The target is an antitoxin from Pantoea.

Target sequence: MRYPVDVIPSSCGFIIFCRDIPEAQGHGETSECALQNCRETLIAVLDDRFTAREAIPLPGEVDGHFIDVPLSIAAKVLLLNEVVEQGVSNSELAKRIGLPRQEITRILNLNHTTKIDTIQKAMSALGKTLMLRVC

Starting binder sequence: GLSDKELYELLKEVLILLMKSDSEEAKKYFKVAIEIIKELKKRLKEKKASKKSRKTFRKYFKSFEKYLKKVKKEFEKENQ

Backbone model:
Amino acid sequence: MRYPVDVIPSSCGFIIFCRDIPEAQGHGETSECALQNCRETLIAVLDDRFTAREAIPLPGEVDGHFIDVPLSIAAKVLLLNEVVEQGVSNSELAKRIGLPRQEITRILNLNHTTKIDTIQKAMSALGKTLMLRVC
Amino acid sequence: GLSDKELYELLKEVLILLMKSDSEEAKKYFKVAIEIIKELKKRLKEKKASKKSRKTFRKYFKSFEKYLKKVKKEFEKENQ
């Protein structure tokens, strides 16, 4: 999952904006520093969307610079968006999977590690299937 | 009033215009950019967000204000 960014040169370096998530921004004396700062604000925005139970915009086409989102985070983003779309509560999802409600809270939280098979169980309980491609 | 998303989009547009501007227009855009950042900082204090996210953005906005002041100084040196 790769989010395209816009890179704006300045007299002191670079300012970087995530196209699909305007709150994700970075600045620095080098493009690498600006990208890293933009990644940090991107992760913070994603974390807030999980807390608020709000859908996360999926990335558009990459035509240049981008921020790479780890597969573990990408899988949770897709799960959150499906949960929000269907309006399924943590209690209802817990019942469908056969897990405690506290486990659903952890699954829908970026600061907890979740096995990919557990994320697949949650997606299957929502009538969806995760698929992987190698490009 | 503008939403948070609209303020971030406006900030991006103002910064794009700033980098294309002459020295007189640039002064106005620097002021507008700083005012947008100050408003976003104010909204961050009032927003329900995680402690981690709030810390990340507070550090970011403080750093960005300093960065833009440096950009303004370098811009003014090159155009005096």

All structures here, and every verdict on whether an edit strengthens, weakens or maintains binding, are computed rather than measured.

## Variant 1: positions 9 and 53

Changing the binder's Glu9 to Asp and Ser53 to Ala is predicted to be neutral. In helix 1, the shorter Asp9 still rests against target Pro22. In helix 3, Ala53 has no hydroxyl, so a hydrogen bond to target Asp48 becomes a simple packing contact. Binder Lys47 and Ser50 pick up polar interactions with that aspartate, which may compensate. The starting design remains the reference, the design on which the next edits are made.

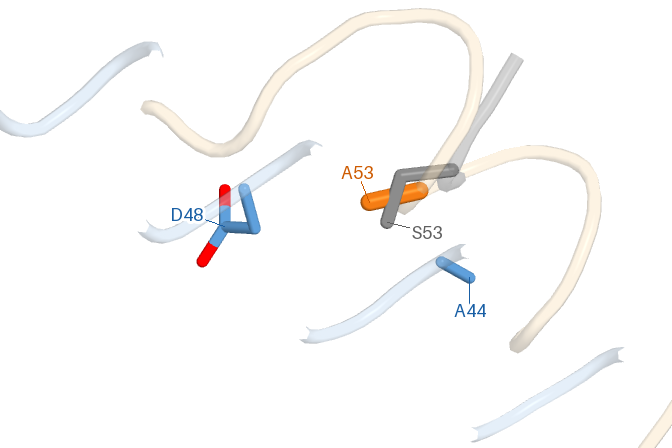
Ser53 to Ala beside target Ala44 and Asp48, with the old side chain in gray, the new one in orange and target residues in blue. Only one of the repeated predictions is pictured each time, with dashes for its possible hydrogen bonds; the text counts only contacts that most of the models share.

## Variant 2: positions 57 and 67

Phe57 to Gln together with Tyr67 to Phe is expected to help. Binder Phe57 lies against target Glu23, Thr41, Ala44 and Val45, and glutamine trades that packing for a hydrogen bond to target Asp48. Binder Tyr67 hydrogen-bonds to target Ser10 and the backbone of Gly13, Phe14 and Gly28. Phenylalanine gives up those bonds but keeps a ring among target Cys12, Gly13, Ile15 and His27.

The ring may therefore matter more than its hydroxyl, though neither edit can be credited separately. Both carry forward into the new reference.

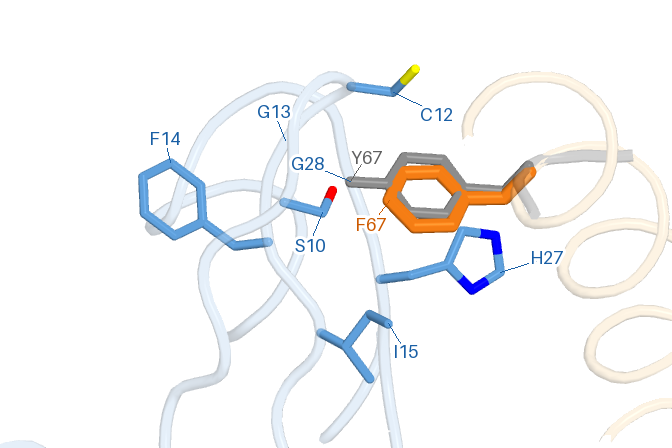
Tyr67 to Phe among target Ser10, Cys12, Gly13, Ile15 and His27.

## Variant 3: positions 52 and 67

With Lys52 to Leu and Phe67 to Gln, the design is far less likely to bind, by the model. Binder Lys52 only grazes target Asn111, and leucine makes no lasting contact. The larger change is at binder position 67, where glutamine keeps target His27 but loses Cys12, Gly13 and Ile15. A flexible amide is probably a poor substitute for a broad nonpolar ring here. Neither edit is kept.

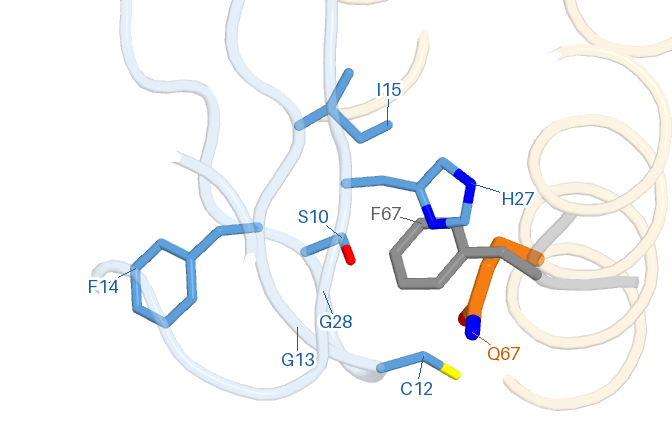
Phe67 to Gln with target Cys12, Gly13, Ile15 and His27.

## Variant 4: positions 19 and 53

Met19 to Ala plus Ser53 to Ala is predicted to be strongly deleterious. Binder Met19 reaches target Ser10, whereas alanine merely brushes target Ile8 and Pro9. Binder Ala53 still touches target Ala44, but loses the serine's hydrogen bonds to target Asp48 and the Ala44 backbone, along with its packing against Asp47.

Since Ala53 is tolerated in variant 1, it is tempting to blame the missing methionine. However, the serine makes more extensive contacts in this reference, so either edit could contribute. The reference stands.

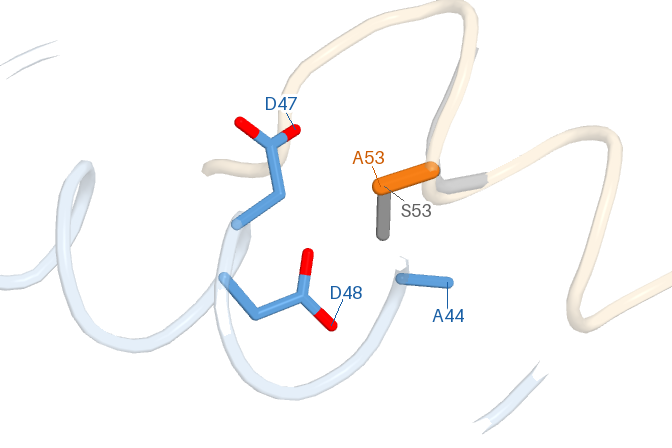
Ser53 to Ala next to target Ala44, Asp47 and Asp48.

## Variant 5: positions 5 and 8

Lys5 to Arg and Tyr8 to Phe are expected to make little difference. Arginine keeps the positive charge and the contact with target Pro22. Phenylalanine covers target Pro22 and Glu23 as tyrosine does, and also reaches Gln25. These conservative swaps appear to preserve the local chemistry, and neither is adopted.

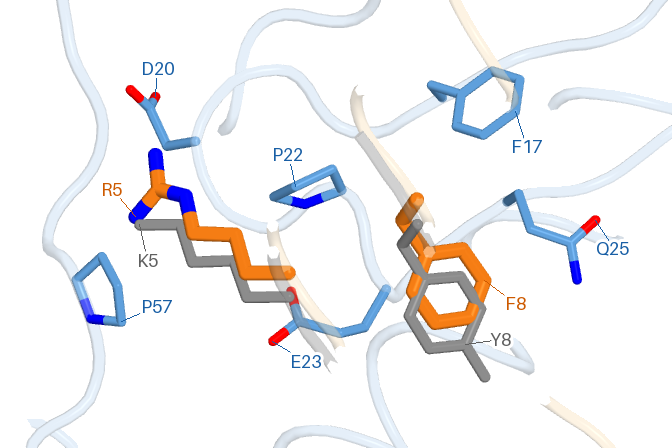
Tyr8 to Phe and Lys5 to Arg near target Pro22, Glu23 and Gln25.

## Variant 6: positions 8 and 60

The pairing of Tyr8 to Ser with Tyr60 to Asn is predicted to be beneficial. Serine keeps the contacts with target Pro22 and Glu23 despite being much smaller. Asparagine exchanges the tyrosine's packing against target Thr41 for a hydrogen bond to the backbone of Gln25, in a target strand. Elsewhere, binder Lys5, Gln57 and Phe64 gain contacts with target Glu23, Ala44 and Gln25, respectively, while binder Lys47 loses its salt bridge to target Asp48.

One reading is that removing bulky rings lets the helices settle better, with a short amide well suited to an accessible strand backbone. The edits are not tested apart, and both enter the new reference.

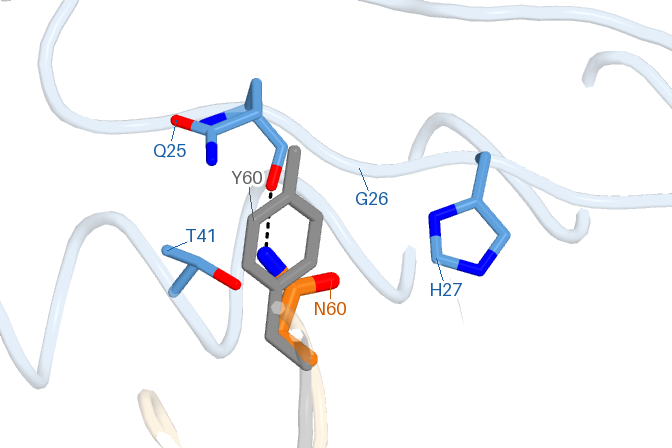
Tyr60 to Asn with target Gln25, Gly26, His27 and Thr41.

## Variant 7: positions 11 and 61

Leu11 to Phe and Phe61 to Tyr leave the design about as likely to bind, by the model. Either side chain at binder position 11 leans on target Phe17, and either ring at 61 only skims target Gln25. Neither finds a new partner, which may be why the added size brings nothing. The reference is unchanged.

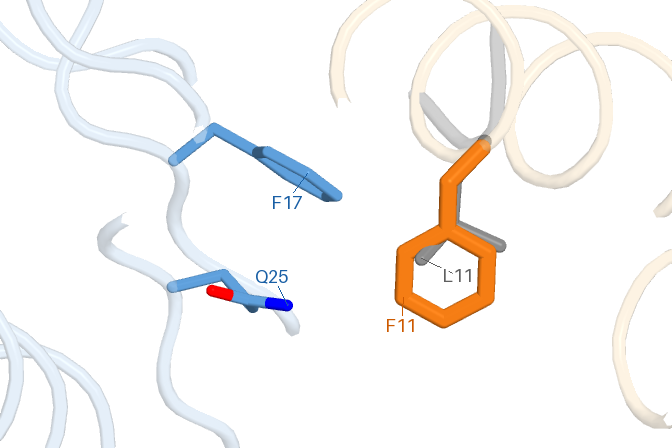
Leu11 to Phe beside target Phe17 and Gln25.

## Variant 8: positions 8 and 64

Ser8 to Ile combined with Phe64 to Met is expected to hurt badly. The new isoleucine touches target Phe17 and Pro22 but no longer Glu23. Binder Phe64 spreads across target Ile15, Gln25 and His27, while Met64 is left with a backbone hydrogen bond to His27. Farther away, binder Ser50 and Ser53 lose target Asp47, and binder Gln57 loses target Ala44.

Such scattered losses suggest a shift in how the binder sits, which either edit might cause. Both are dropped.

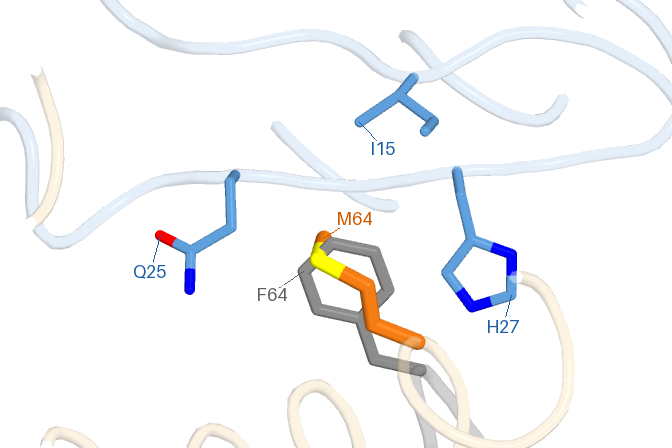
Phe64 to Met against target Ile15, Gln25 and His27.

## Variant 9: positions 11 and 74

For Leu11 to Met and Glu74 to Gln, the prediction is neutral. Methionine maintains the contact with target Phe17, so binder position 11 seems to accept varied hydrophobic shapes. Binder Gln74 stays on target Ser11 and lets go of Cys12, with no evident cost from losing the charge. Neither edit carries forward.

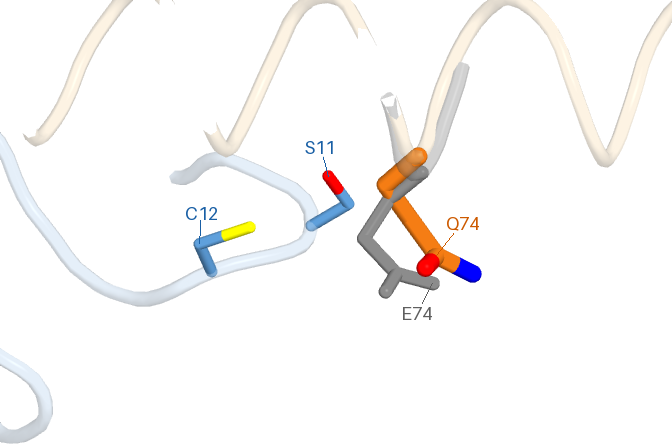
Glu74 to Gln near target Ser11 and Cys12.

## Variant 10: positions 12 and 56

Lys12 to Glu with Thr56 to Val is expected neither to help nor to hurt. Binder Lys12 forms a salt bridge with target Asp6, and glutamate puts a like charge there while still contacting target Asp6 and Phe17. Binder Val56 keeps target Ala44 and adds Glu40.

You might expect a penalty for the charge reversal, and the contacts do not clearly explain its absence. The salt bridge may be worth little, or the valine may offset its loss. The reference stays.

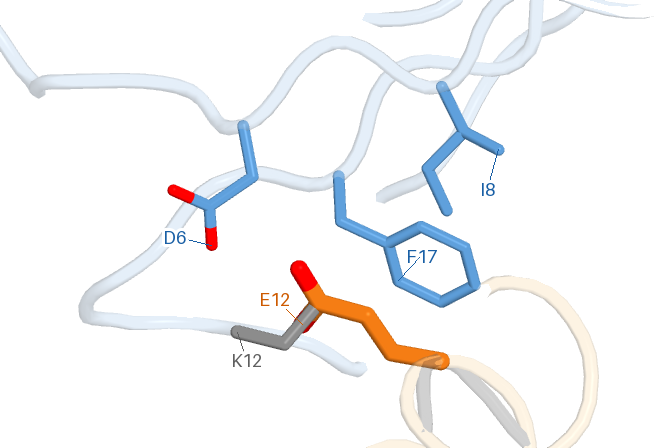
Lys12 to Glu with target Asp6, Ile8 and Phe17.

## Variant 11: positions 15 and 64

Leu15 to His and Phe64 to Pro are predicted to be severely deleterious. In the reference, binder Leu15 sits on target Ile15 and Phe17, and binder Phe64 shares that isoleucine. The variant cannot be placed reliably on the target, so its contacts are unknown. Histidine brings polarity to a hydrophobic patch and proline tends to disrupt helices, so either could be responsible. Both are discarded.

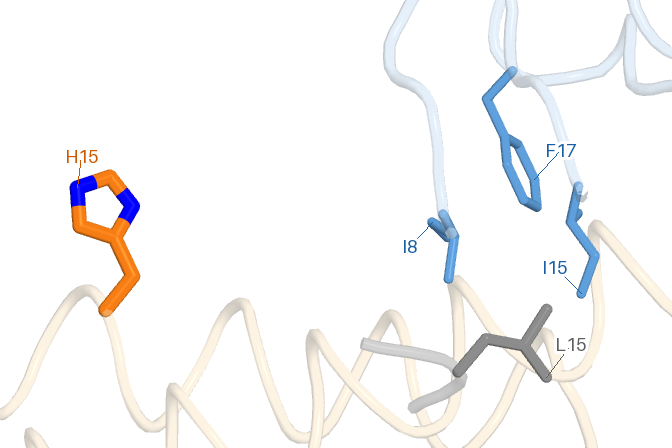
Leu15 to His, with the variant overlaid on the reference pose, near target Ile8, Ile15 and Phe17.

## Variant 12: positions 64 and 67

By the model, Phe64 to Tyr plus Phe67 to Gln makes binding much less likely. Binder Tyr64 retains target Ile15 and Gln25 and hydrogen-bonds to the latter, but loses His27. Binder Gln67 again holds only target His27, giving up Cys12, Gly13 and Ile15. The resemblance to variant 3 points toward the missing ring at 67, although the tyrosine may add to the damage. The reference is retained.

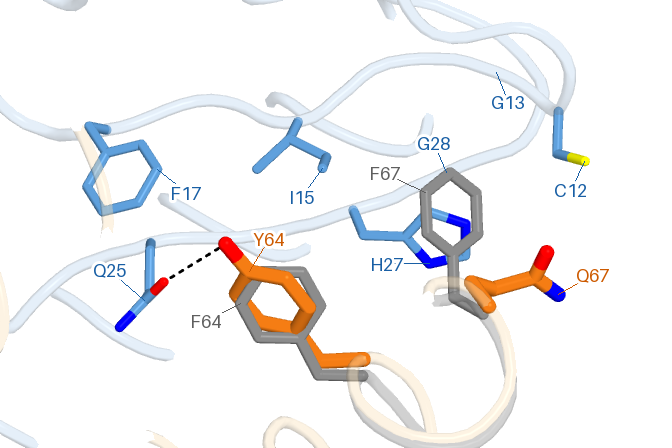
Phe67 to Gln and Phe64 to Tyr among target Cys12, Gly13, Ile15, Gln25 and His27.

## Variant 13: positions 64 and 71

Phe64 to Gln and Val71 to Phe are expected to hurt. Binder Gln64 hydrogen-bonds to target Gln25 and touches His27, but no longer covers Ile15. Binder Phe71, although larger than valine, keeps target Cys12 and loses Ser10. Binder Leu11 also comes away from target Phe17. Thinner packing across these sites is a plausible cause, without singling out either edit. Neither is kept.

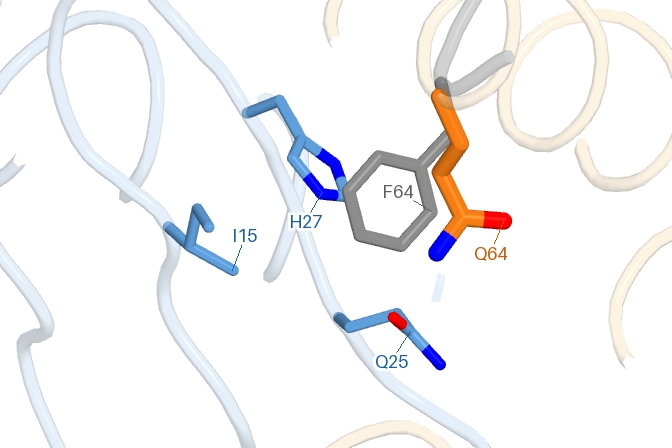
Phe64 to Gln beside target Ile15, Gln25 and His27.

## Variant 14: positions 5 and 60

Changing Lys5 to Ala and Asn60 to Asp is predicted to be neutral. Alanine scarcely reaches target Pro22 and Glu23, suggesting that the lysine's packing is dispensable. Binder Asp60 still hydrogen-bonds to target Gln25, so a short polar side chain may be enough there. The reference does not change.

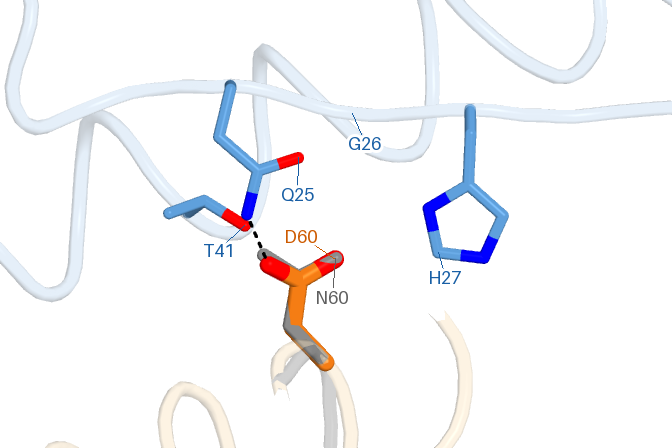
Asn60 to Asp near target Gln25, Gly26, His27 and Thr41.

## Variant 15: positions 5 and 8

A design carrying Lys5 to Leu and Ser8 to Ile is less likely to bind, by the model. Leucine keeps target Pro22 but loses Glu23, while isoleucine touches both, as serine does. These small changes hardly explain the result. Binder position 5 tolerates arginine and alanine, and Ser8 to Ile also appears in variant 8, so suspicion falls on the branched isoleucine. Bulk alone seems an unlikely cause, since the larger tyrosine fits in earlier references. Both edits are left behind.

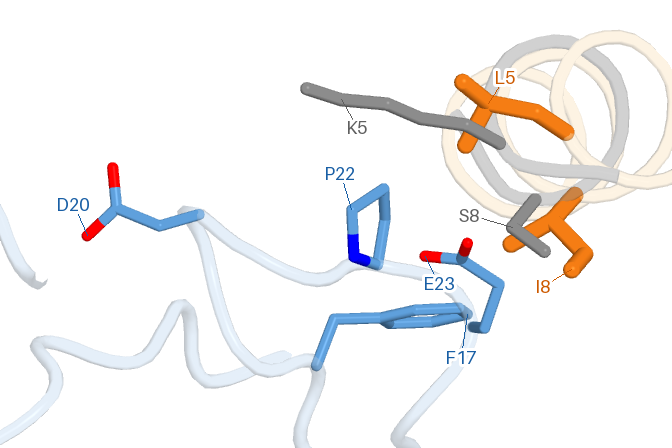
Ser8 to Ile and Lys5 to Leu with target Phe17, Asp20, Pro22 and Glu23.

## Variant 16: positions 64 and 74

Phe64 to Glu together with Glu74 to Asp is expected to have little net effect. Binder Glu64 makes only glancing contact with target Ile15, Gln25 and His27. Binder Asp74 loses target Cys12 but gains a hydrogen bond to Ser11. That bond might compensate, though the contacts do not really account for the tolerance. The result cautions against calling the ring at 64 essential. The reference holds.

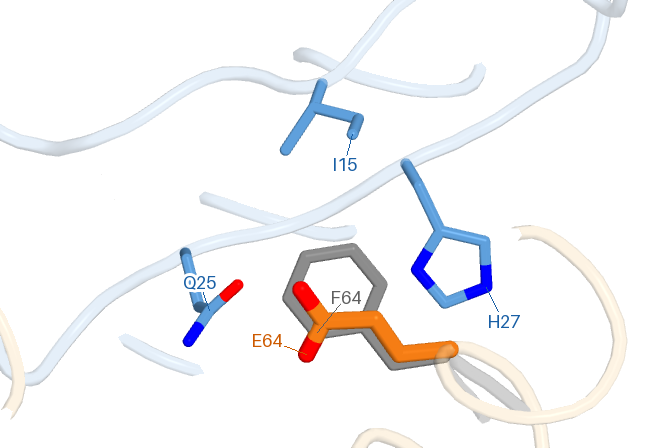
Phe64 to Glu next to target Ile15, Gln25 and His27.

## What the target wants from a binder

The best design overall is variant 6, which differs from the start by Tyr8 to Ser, Phe57 to Gln, Tyr60 to Asn and Tyr67 to Phe. It is predicted to be far more likely to bind than the starting design, and its interface is modelled with confidence.

Final binder sequence: GLSDKELSELLKEVLILLMKSDSEEAKKYFKVAIEIIKELKKRLKEKKASKKSRKTQRKNFKSFEKFLKKVKKEFEKENQ

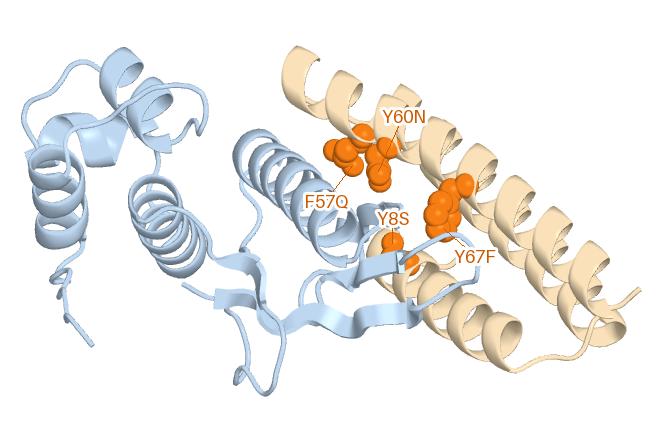
The whole final complex, with the target in pale blue, the binder in pale orange and side chains that differ from the start as orange spheres.

The predictions favor nonpolar cover over the target's strands and the neighboring loop. The clearest case is binder Phe67, against target Cys12, Gly13, Ile15 and His27. Binder Leu15, Met19 and Phe64 are sensible to retain, though none is tested alone and glutamate at 64 is tolerated alongside Asp74. Binder position 11 accepts leucine, methionine or phenylalanine against target Phe17.

Around that patch, the predictions favor modest polar side chains on the binder: Ser53 and Gln57 facing target Asp48, asparagine or aspartate at 60 facing target Gln25, and Ser8 beside target Pro22 and Glu23. Binder positions 5, 9, 12, 56 and 74 look more forgiving. The binder substitutions most consistently disfavored are glutamine at 67 and isoleucine at 8. On thinner evidence, also avoid histidine at 15, alanine at 19 and proline at 64.